The target is a DUF6036 domain-containing protein from Candidatus Schekmanbacteria.

Target sequence: MFYKVVFKKFNQKRVRYVVVGGLAVNLQGVPRFTKDIDIIIDMEEKNIVKCIEALQTLHYKPRVPVNPFDFAKADIRERWVREKKMIVFSFFDAKEPFWEIDIVMQQKIPFDKIQKSVEYVKSEGIKIPVISIDNLILMKKEALRKQDVSDIESLKKLKRIRKNDKKKKK

Starting binder sequence: NPEEEPPEEEKKIEEEIDKIAEEARERYIEELEEAPEKGGSSEEYEEITAIFSAIMDILQEIYREMMRKLEKLEKKEQKEELNQ

A model of the two together, with the target as the first chain:
């Protein structure tokens, strides 16, 4: 799996992150093709620095030609959002540039709230923090693109299946 | 320039893969809707989900291998141009 190296490094460096987006839909158990890694992170300066250092160790570079450590500076981040209409801060693998990691810059649900309901998924020996189905649906309702509608439908069906399984165990 | 569009070959591969992925997702949803409704058989839902998960995993591996092959060809062409 293409994301194994990234999440292994994040866990080794104790980066505080949560997987969201299409990869989260897939890791929750819905059949979904995804090309990119979408994450949210704790926007504390030290955590952003850890995240960026981990990405540099893996040869990831920012998609835009900036010093990536400027992302750790809240005033510069806010300027990027306001002036450049930036919604994600993207990195690409310098060795395989078609792989992209997107750090979501703004979400309405606070990171600490999302973190409290995180589900850990084991994939190839790695514990991956994944956004809960409920919070994932909430995030997708805000965007409501064609893929988001399909993802919401699939996630709702998965919840129903899991609820029925729990009733059978009783 | 990181904002340039990908080479035309990469764009074609991504469009083909995206089309296949969308068709598979639409078919998956149709199969879930045709399964016995309402708490019917969670085993049928699991079977349908497992089949389409395998399809998506295969598609993921094909995409990765195609993009790697294309990248190797582009690097080979760059080296041949520099040696002239």
């Amino acid at each position: 799996m293409f994301y194994k190296v990234v999440f292994k490094k994040f866990n080794q460096k104790r980066v505080r992150y949560v997987v969201v987006g299409g990869l989260a839909v897939n890791l929750q158990g819905v059949p979904r093709f995804t090309k990119d890694i979408d994450i949210i992170i704790d926007m504390e300066e030290k955590n952003i620095v850890k995240c960026i250092e981990a990405l540099q160790t893996l040869h990831y570079k920012p998609r835009v030609p900036v010093n990536p450590f400027d992302f750790a500076k809240a005033d510069i981040r806010e300027r990027w959002v306001r002036e450049k209409k930036m919604i994600v801060f993207s990195f690409f693998d310098a060795k395989e540039p078609f792989w992209e990691i997107d750090i979501v810059m703004q979400q309405k649900i606070p990171f600490d709230k999302i973190q409290k309901s995180v589900e850990y998924v084991k994939s190839e020996g790695i514990k991956i923090p994944v956004i809960s189905i409920d919070n994932l649906i909430l995030m997708k309702k805000e965007a409501l693109r064609k893929q988001d509608v399909s993802d919401i439908e699939s996630l709702k069906k998965l919840k129903r299946i899991r609820k029925n399984d729990k009733k059978k165990k009783k | 320039n990181p904002e340039e569009e990908p080479p035309e070959e990469e764009k074609k591969i991504e469009e083909e893969i995206d089309k296949i992925a969308e068709e598979a997702r639409e078919r998956y949803i149709e199969e879930l809707e045709e399964a016995p409704e309402k708490g019917g058989s969670s085993e049928e839902y699991e079977e349908i989900t497992a089949i389409f998960s395998a399809i998506m995993d295969i598609l993921q591996e094909i995409y990765r291998e195609m993009m790697r092959k294309l990248e190797k060809l582009e690097k080979k062409e760059q080296k041949e141009e520099l040696n002239q």

Every structure here, and every gain, loss or tie in binding, is computed rather than measured.

## Step 1: E22A/F52M

We begin with one substitution in each binder helix. E22, in the first, forms a salt bridge with target K146, and F52, in the second, rests on target P31. Placed in the starting design, our reference, E22A/F52M shifts predicted binding sharply for the worse. The variant cannot be positioned with confidence, so we cannot tell whether the lost charge or the lost ring matters more.

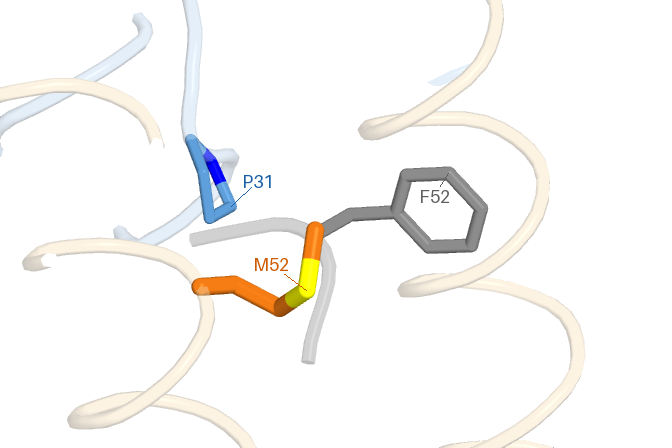
F52M beside target P31, with the old side chain in gray, the new one in orange and the target in blue. The close-ups each come from a single predicted structure, whose polar contacts are dashed; only those that persist from model to model count as bonds in the text.

## Step 2: P36E

Binder P36, in the first helix, has no lasting contact with the target. Following P36E, the complex shows improved predicted binding. Glutamate forms a salt bridge with target R160, probably helped by a reach that proline lacks, and it may also suit the helix better. This becomes the reference.

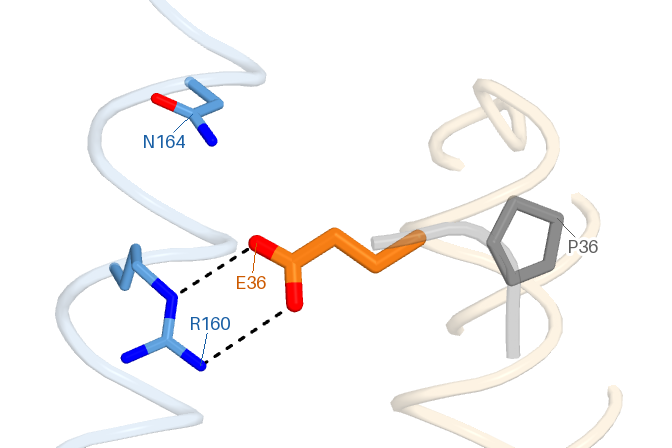
P36E with target R160 and N164.

## Step 3: R25K/E71D

Binder R25 pairs with target D151 while sitting near the like-charged R32, and binder E71 touches target P97. R25K/E71D against the reference is a predicted tie. Lysine keeps both charge interactions and hydrogen-bonds to target S150, while the shorter aspartate only grazes P97. Preserving the charges may explain why little changes. We keep the reference.

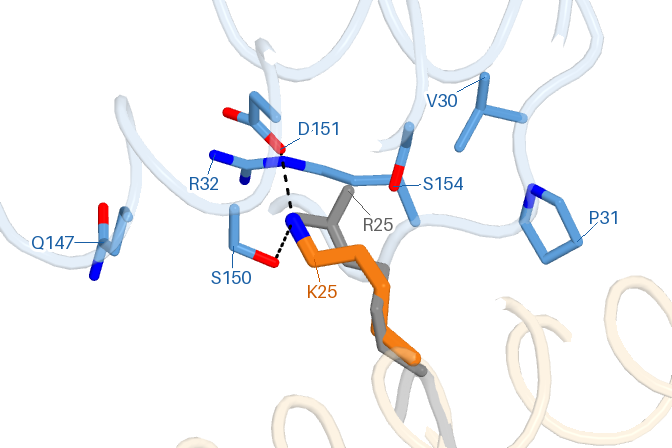
R25K among target residues including R32, S150 and D151.

## Step 4: E14M/R64L/R68P

Binder E14 and R68 form salt bridges with target K35 and E96, respectively. R68 also touches target F98, and binder R64 lies against target W99. Placed in the reference, E14M/R64L/R68P shifts predicted binding unfavorably. The aromatic contacts survive, but both salt bridges disappear. That loss could contribute, as could a proline disturbing the second helix. We drop all three.

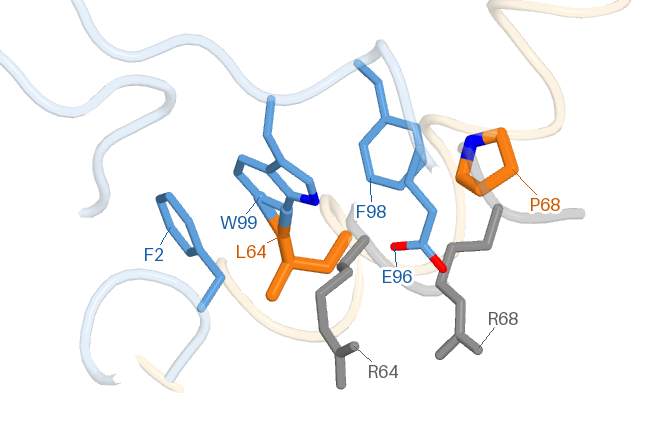
R64L/R68P with target F2, E96, F98 and W99.

## Step 5: E22Q/S53D/L59Q

Binder E22 pairs with target K146, S53 brushes target P31, and L59 leans on target F33. Following E22Q/S53D/L59Q, the complex shows severely impaired predicted binding. D53 gains a hydrogen bond to target N26, but the salt bridge goes and Q59 scarcely reaches F33. Polar groups beside the nonpolar P31 and F33 may be costly, though no substitution is isolated. The reference stands.

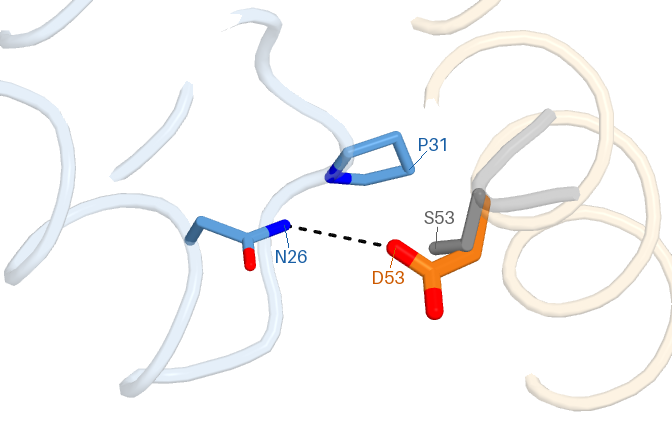
S53D with target N26 and P31.

## Step 6: I29F

Binder I29, in the first helix, only skims target E153 and S154. In I29F versus the reference, the predicted advantage goes to the variant. The ring nestles against target V30, S154, K157 and L158, apparently filling space that isoleucine left open, and binder R25 gains hydrogen bonds to the target backbone. Notice that the E22–K146 salt bridge disappears, so a gain is possible without it. We carry F29 forward.

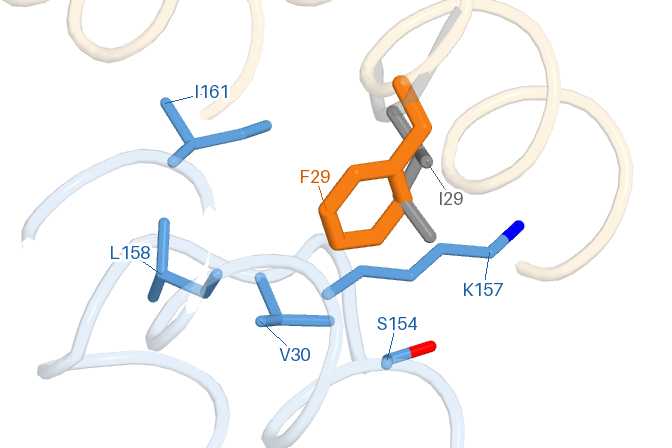
I29F with target V30, S154, K157, L158 and I161, the old binder laid onto the new pose.

## Step 7: E33Q

Binder E33 makes only glancing contact with target K157. Placed in the reference, E33Q leaves predicted binding where it was. Glutamine finds no stable partner, and binder R25 trades backbone hydrogen bonds for packing against target P31. The glutamate was probably contributing little, and we leave it unchanged.

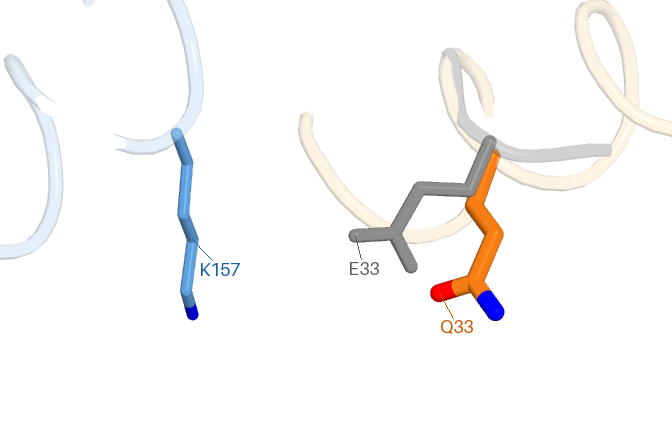
E33Q near target K157.

## Step 8: E36I

In the current reference, binder E36 hydrogen-bonds to target N164. Following E36I, the complex shows unchanged predicted binding. Isoleucine instead settles against target I161. Together with step 2, this suggests that the position can use either a polar or a nonpolar contact with this target helix, so charge is not essential. E36 stays.

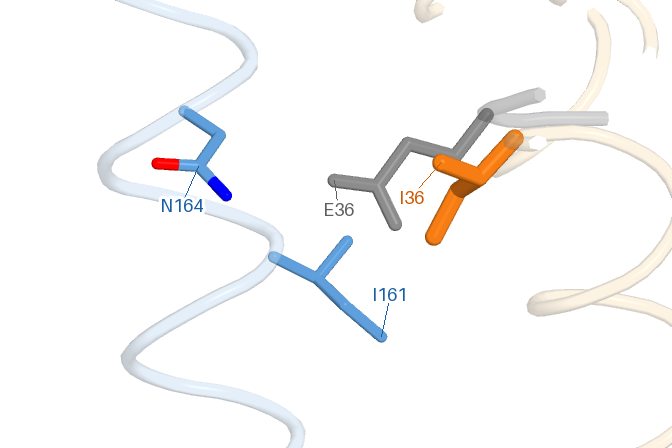
E36I with target I161 and N164.

## Step 9: D18E/Y28M

In the first helix, D18 just grazes target F33, while Y28 covers target G29 and P31 and hydrogen-bonds to the G29 backbone. Comparing D18E/Y28M with the reference, the predicted advantage lies with the variant. The longer E18 now lies against F33, and M28 keeps both packing contacts without the hydrogen bond. Binder E33 also pairs with target K157. A closer fit around the target loop is plausible, but we cannot divide the credit. Both substitutions join the reference.

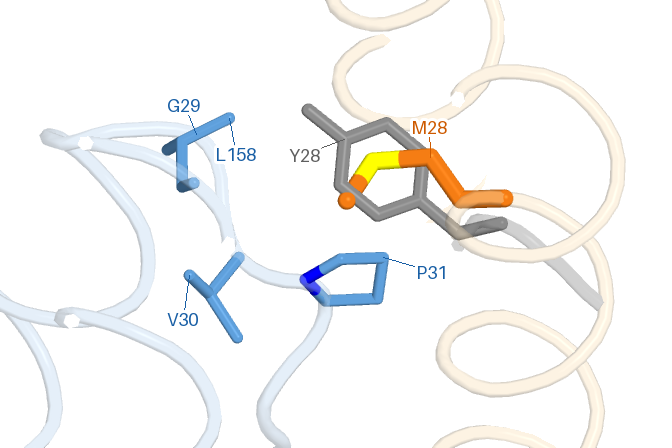
Y28M with target G29, V30, P31 and L158.

## Step 10: Y63F

Binder Y63, in the second helix, sits against target F33 and K35. Placed in the reference, Y63F leaves predicted binding essentially as it was. Phenylalanine keeps those neighbors and also touches target W99. The ring seems to do the work, with the hydroxyl dispensable. This step is not carried forward.

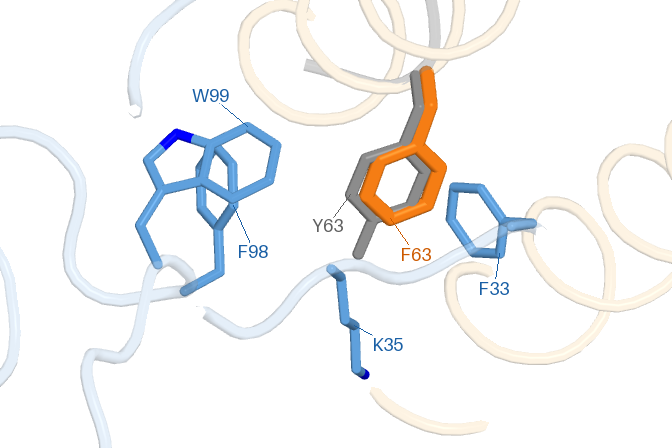
Y63F with target F33, K35, F98 and W99.

## Step 11: P7D

P7 lies in a loop near the binder's N terminus, without sustained target contact. Following P7D, predicted binding is unchanged. Aspartate finds no partner either, which probably explains the tie. We retain P7.

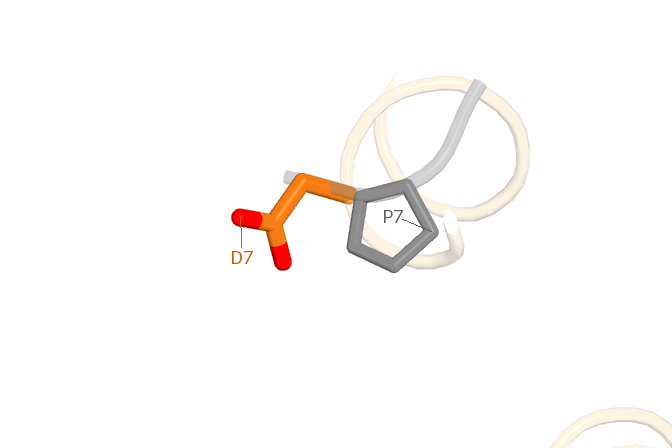
P7D, with no target residue close enough to be drawn.

## Step 12: M28A/F29M/L32F

These positions cluster on the first helix. M28 touches target G29 and P31, F29 contacts target V30, S154, K157 and L158, and L32 meets target I161. For M28A/F29M/L32F against the reference, the predicted advantage goes to the reference. A28 loses G29, M29 loses V30 and L158, and F32 touches L158 instead of I161. The ring at 32 apparently cannot make up for thinner packing at 28 and 29. We discard the set.

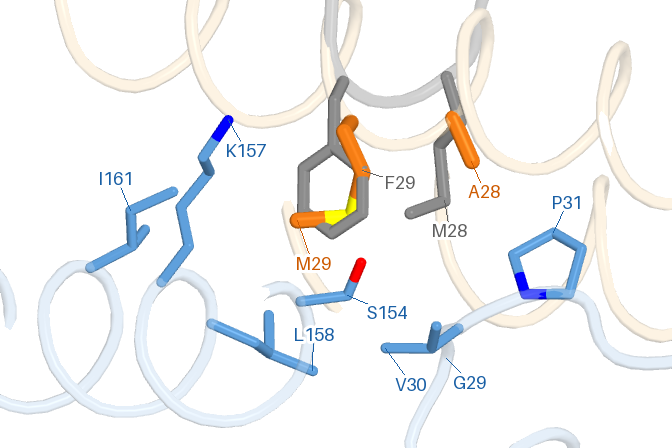
M28A/F29M among target residues including G29, V30, P31 and L158.

## Step 13: A21V/L32E/E37D

Binder A21 sits against target F33, L32 against target I161, and E37 has no regular partner. Placed in the reference, A21V/L32E/E37D shifts predicted binding strongly for the worse. V21 adds contact with target R32, E32 stays beside I161 and pairs with target R162, and D37 remains unengaged. Yet binder M28 loses target G29, and F29 loses target V30. Crowding at 21 or a charge beside I161 may be responsible, but the contacts do not settle it. None is kept.

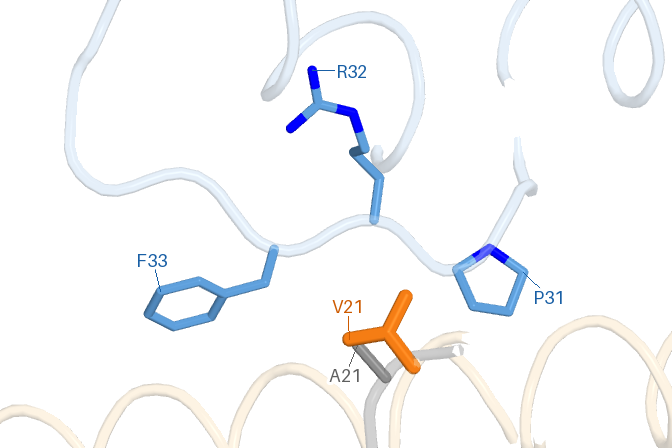
A21V with target P31, R32 and F33.

## Step 14: R68K

Binder R68, in the second helix, pairs with target E96 and lies along target F98. Following R68K, the complex shows no real change in predicted binding. Lysine keeps F98 but loses the salt bridge, while binder R64 picks up contact with both target residues, perhaps compensating. That bridge alone is therefore an unlikely explanation for step 4. R68 remains.

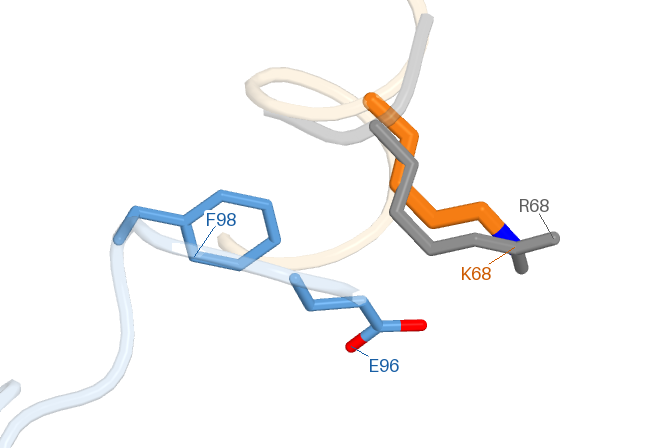
R68K with target E96 and F98.

## Step 15: F29Q/Y45V

Binder F29 occupies its site among target V30, S154, K157 and L158, and Y45, in the second helix, touches target I161 and D165. Between F29Q/Y45V and the reference, predicted binding favors the reference. Q29 offers only a hydrogen bond to S154, and V45 retains only I161. Lost aromatic packing at 29 would fit steps 6 and 12, although Y45V may share the cost. We keep both rings.

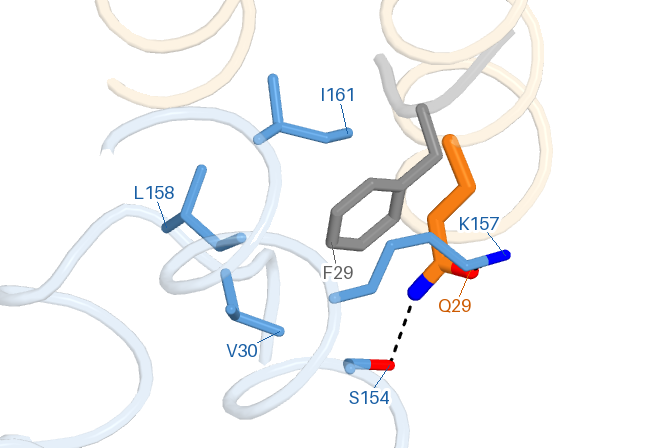
F29Q with target V30, S154, K157, L158 and I161.

## Step 16: Q60F/Y63F/E71Y

Along the second helix, Q60 touches target F2 and F33 and hydrogen-bonds to the target's T34 backbone. Y63 meets target F33 and K35, and E71 skims target K95, P97 and F98. Placed in the reference, Q60F/Y63F/E71Y shifts predicted binding favorably. On the target, F60 now spans M1, F2, F33 and T34, F63 adds F98 and W99, and Y71 rests against P97 and F98. Broader packing on this aromatic surface probably outweighs the lost hydrogen bond. Y63F alone was a tie, which points toward the other substitutions or the combination. All three enter the reference.

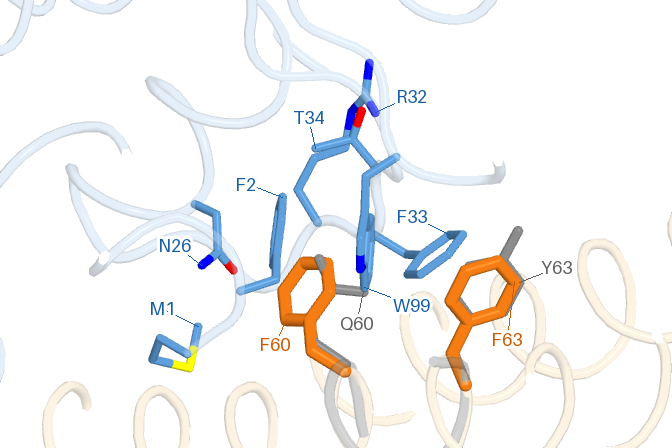
Q60F/Y63F among target residues including M1, F2, F33, T34 and W99.

## Step 17: K19A/E34D/T49F

Binder K19 and E34 have no persistent target contacts, and T49, in the second helix, lightly touches target G29 and L158. Following K19A/E34D/T49F, the complex shows about the same predicted binding. A19 and D34 stay unengaged, while F49 makes fuller contact with L158. The contacts do not explain why that brings no gain. The reference stays.

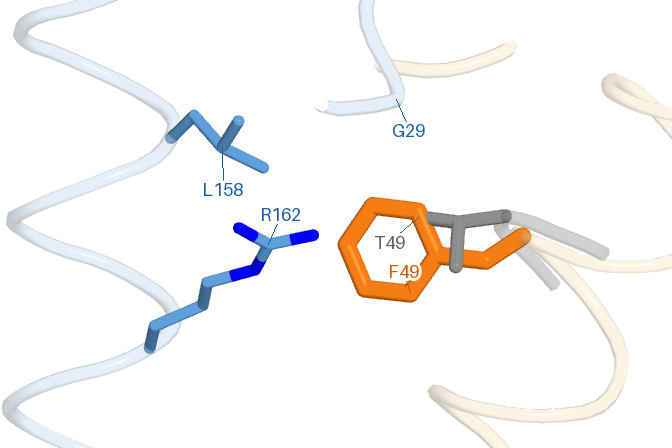
T49F with target G29, L158 and R162.

## The resulting design

The best design comes from step 16 and carries D18E/Y28M/I29F/P36E/Q60F/Y63F/E71Y. It is predicted to bind far better than the start, with a confidently modelled interface.

Final binder sequence: NPEEEPPEEEKKIEEEIEKIAEEARERMFEELEEAEEKGGSSEEYEEITAIFSAIMDILFEIFREMMRKLYKLEKKEQKEELNQ

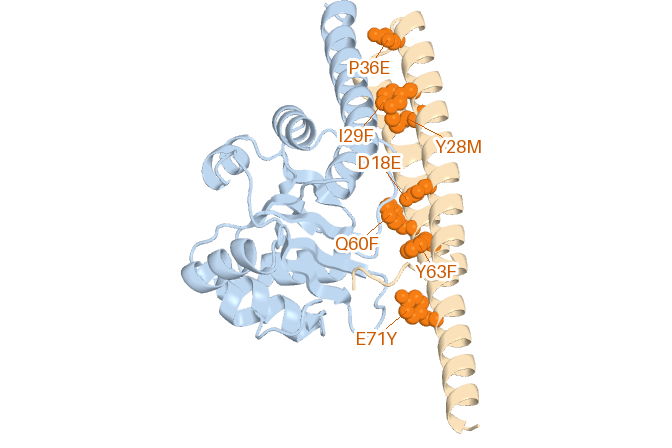
The whole final complex, with the target in pale blue, the binder in pale orange and side chains that differ from the start as orange spheres.

So what does this target want? The predictions favor nonpolar packing around its loop from G29 to K35. Binder I17, E18, A21, F60 and F63 surround target F33, while A24, R25, M28 and M56 cover target P31.

Against the neighboring target helix, they favor an aromatic ring at binder position 29, the clearest packing gain from a single substitution. L32 and Y45 supply hydrophobic contact with target I161, and position 36 accepts glutamate or isoleucine, with glutamate preferred to proline.

Along the binder's second helix, the predictions favor rings at 60, 63 and 71, as a group, facing target F2, P97, F98 and W99. Binder E14, R64 and R68 add salt bridges to target K35 and E96, though the one from position 68 appears replaceable.

The cautions all come from combined substitutions, so they are less certain. The predictions disfavor giving up the rings at 29 and 52, shrinking 28, enlarging 21, putting polar or charged groups at 32, 53 and 59, and placing proline at 68. Neutralizing E22 also features in large predicted losses, though its salt bridge is absent from the final design. Overall, the predictions favor close packing on the target's nonpolar surfaces, and a new hydrogen bond or salt bridge does not reliably make up for losing it.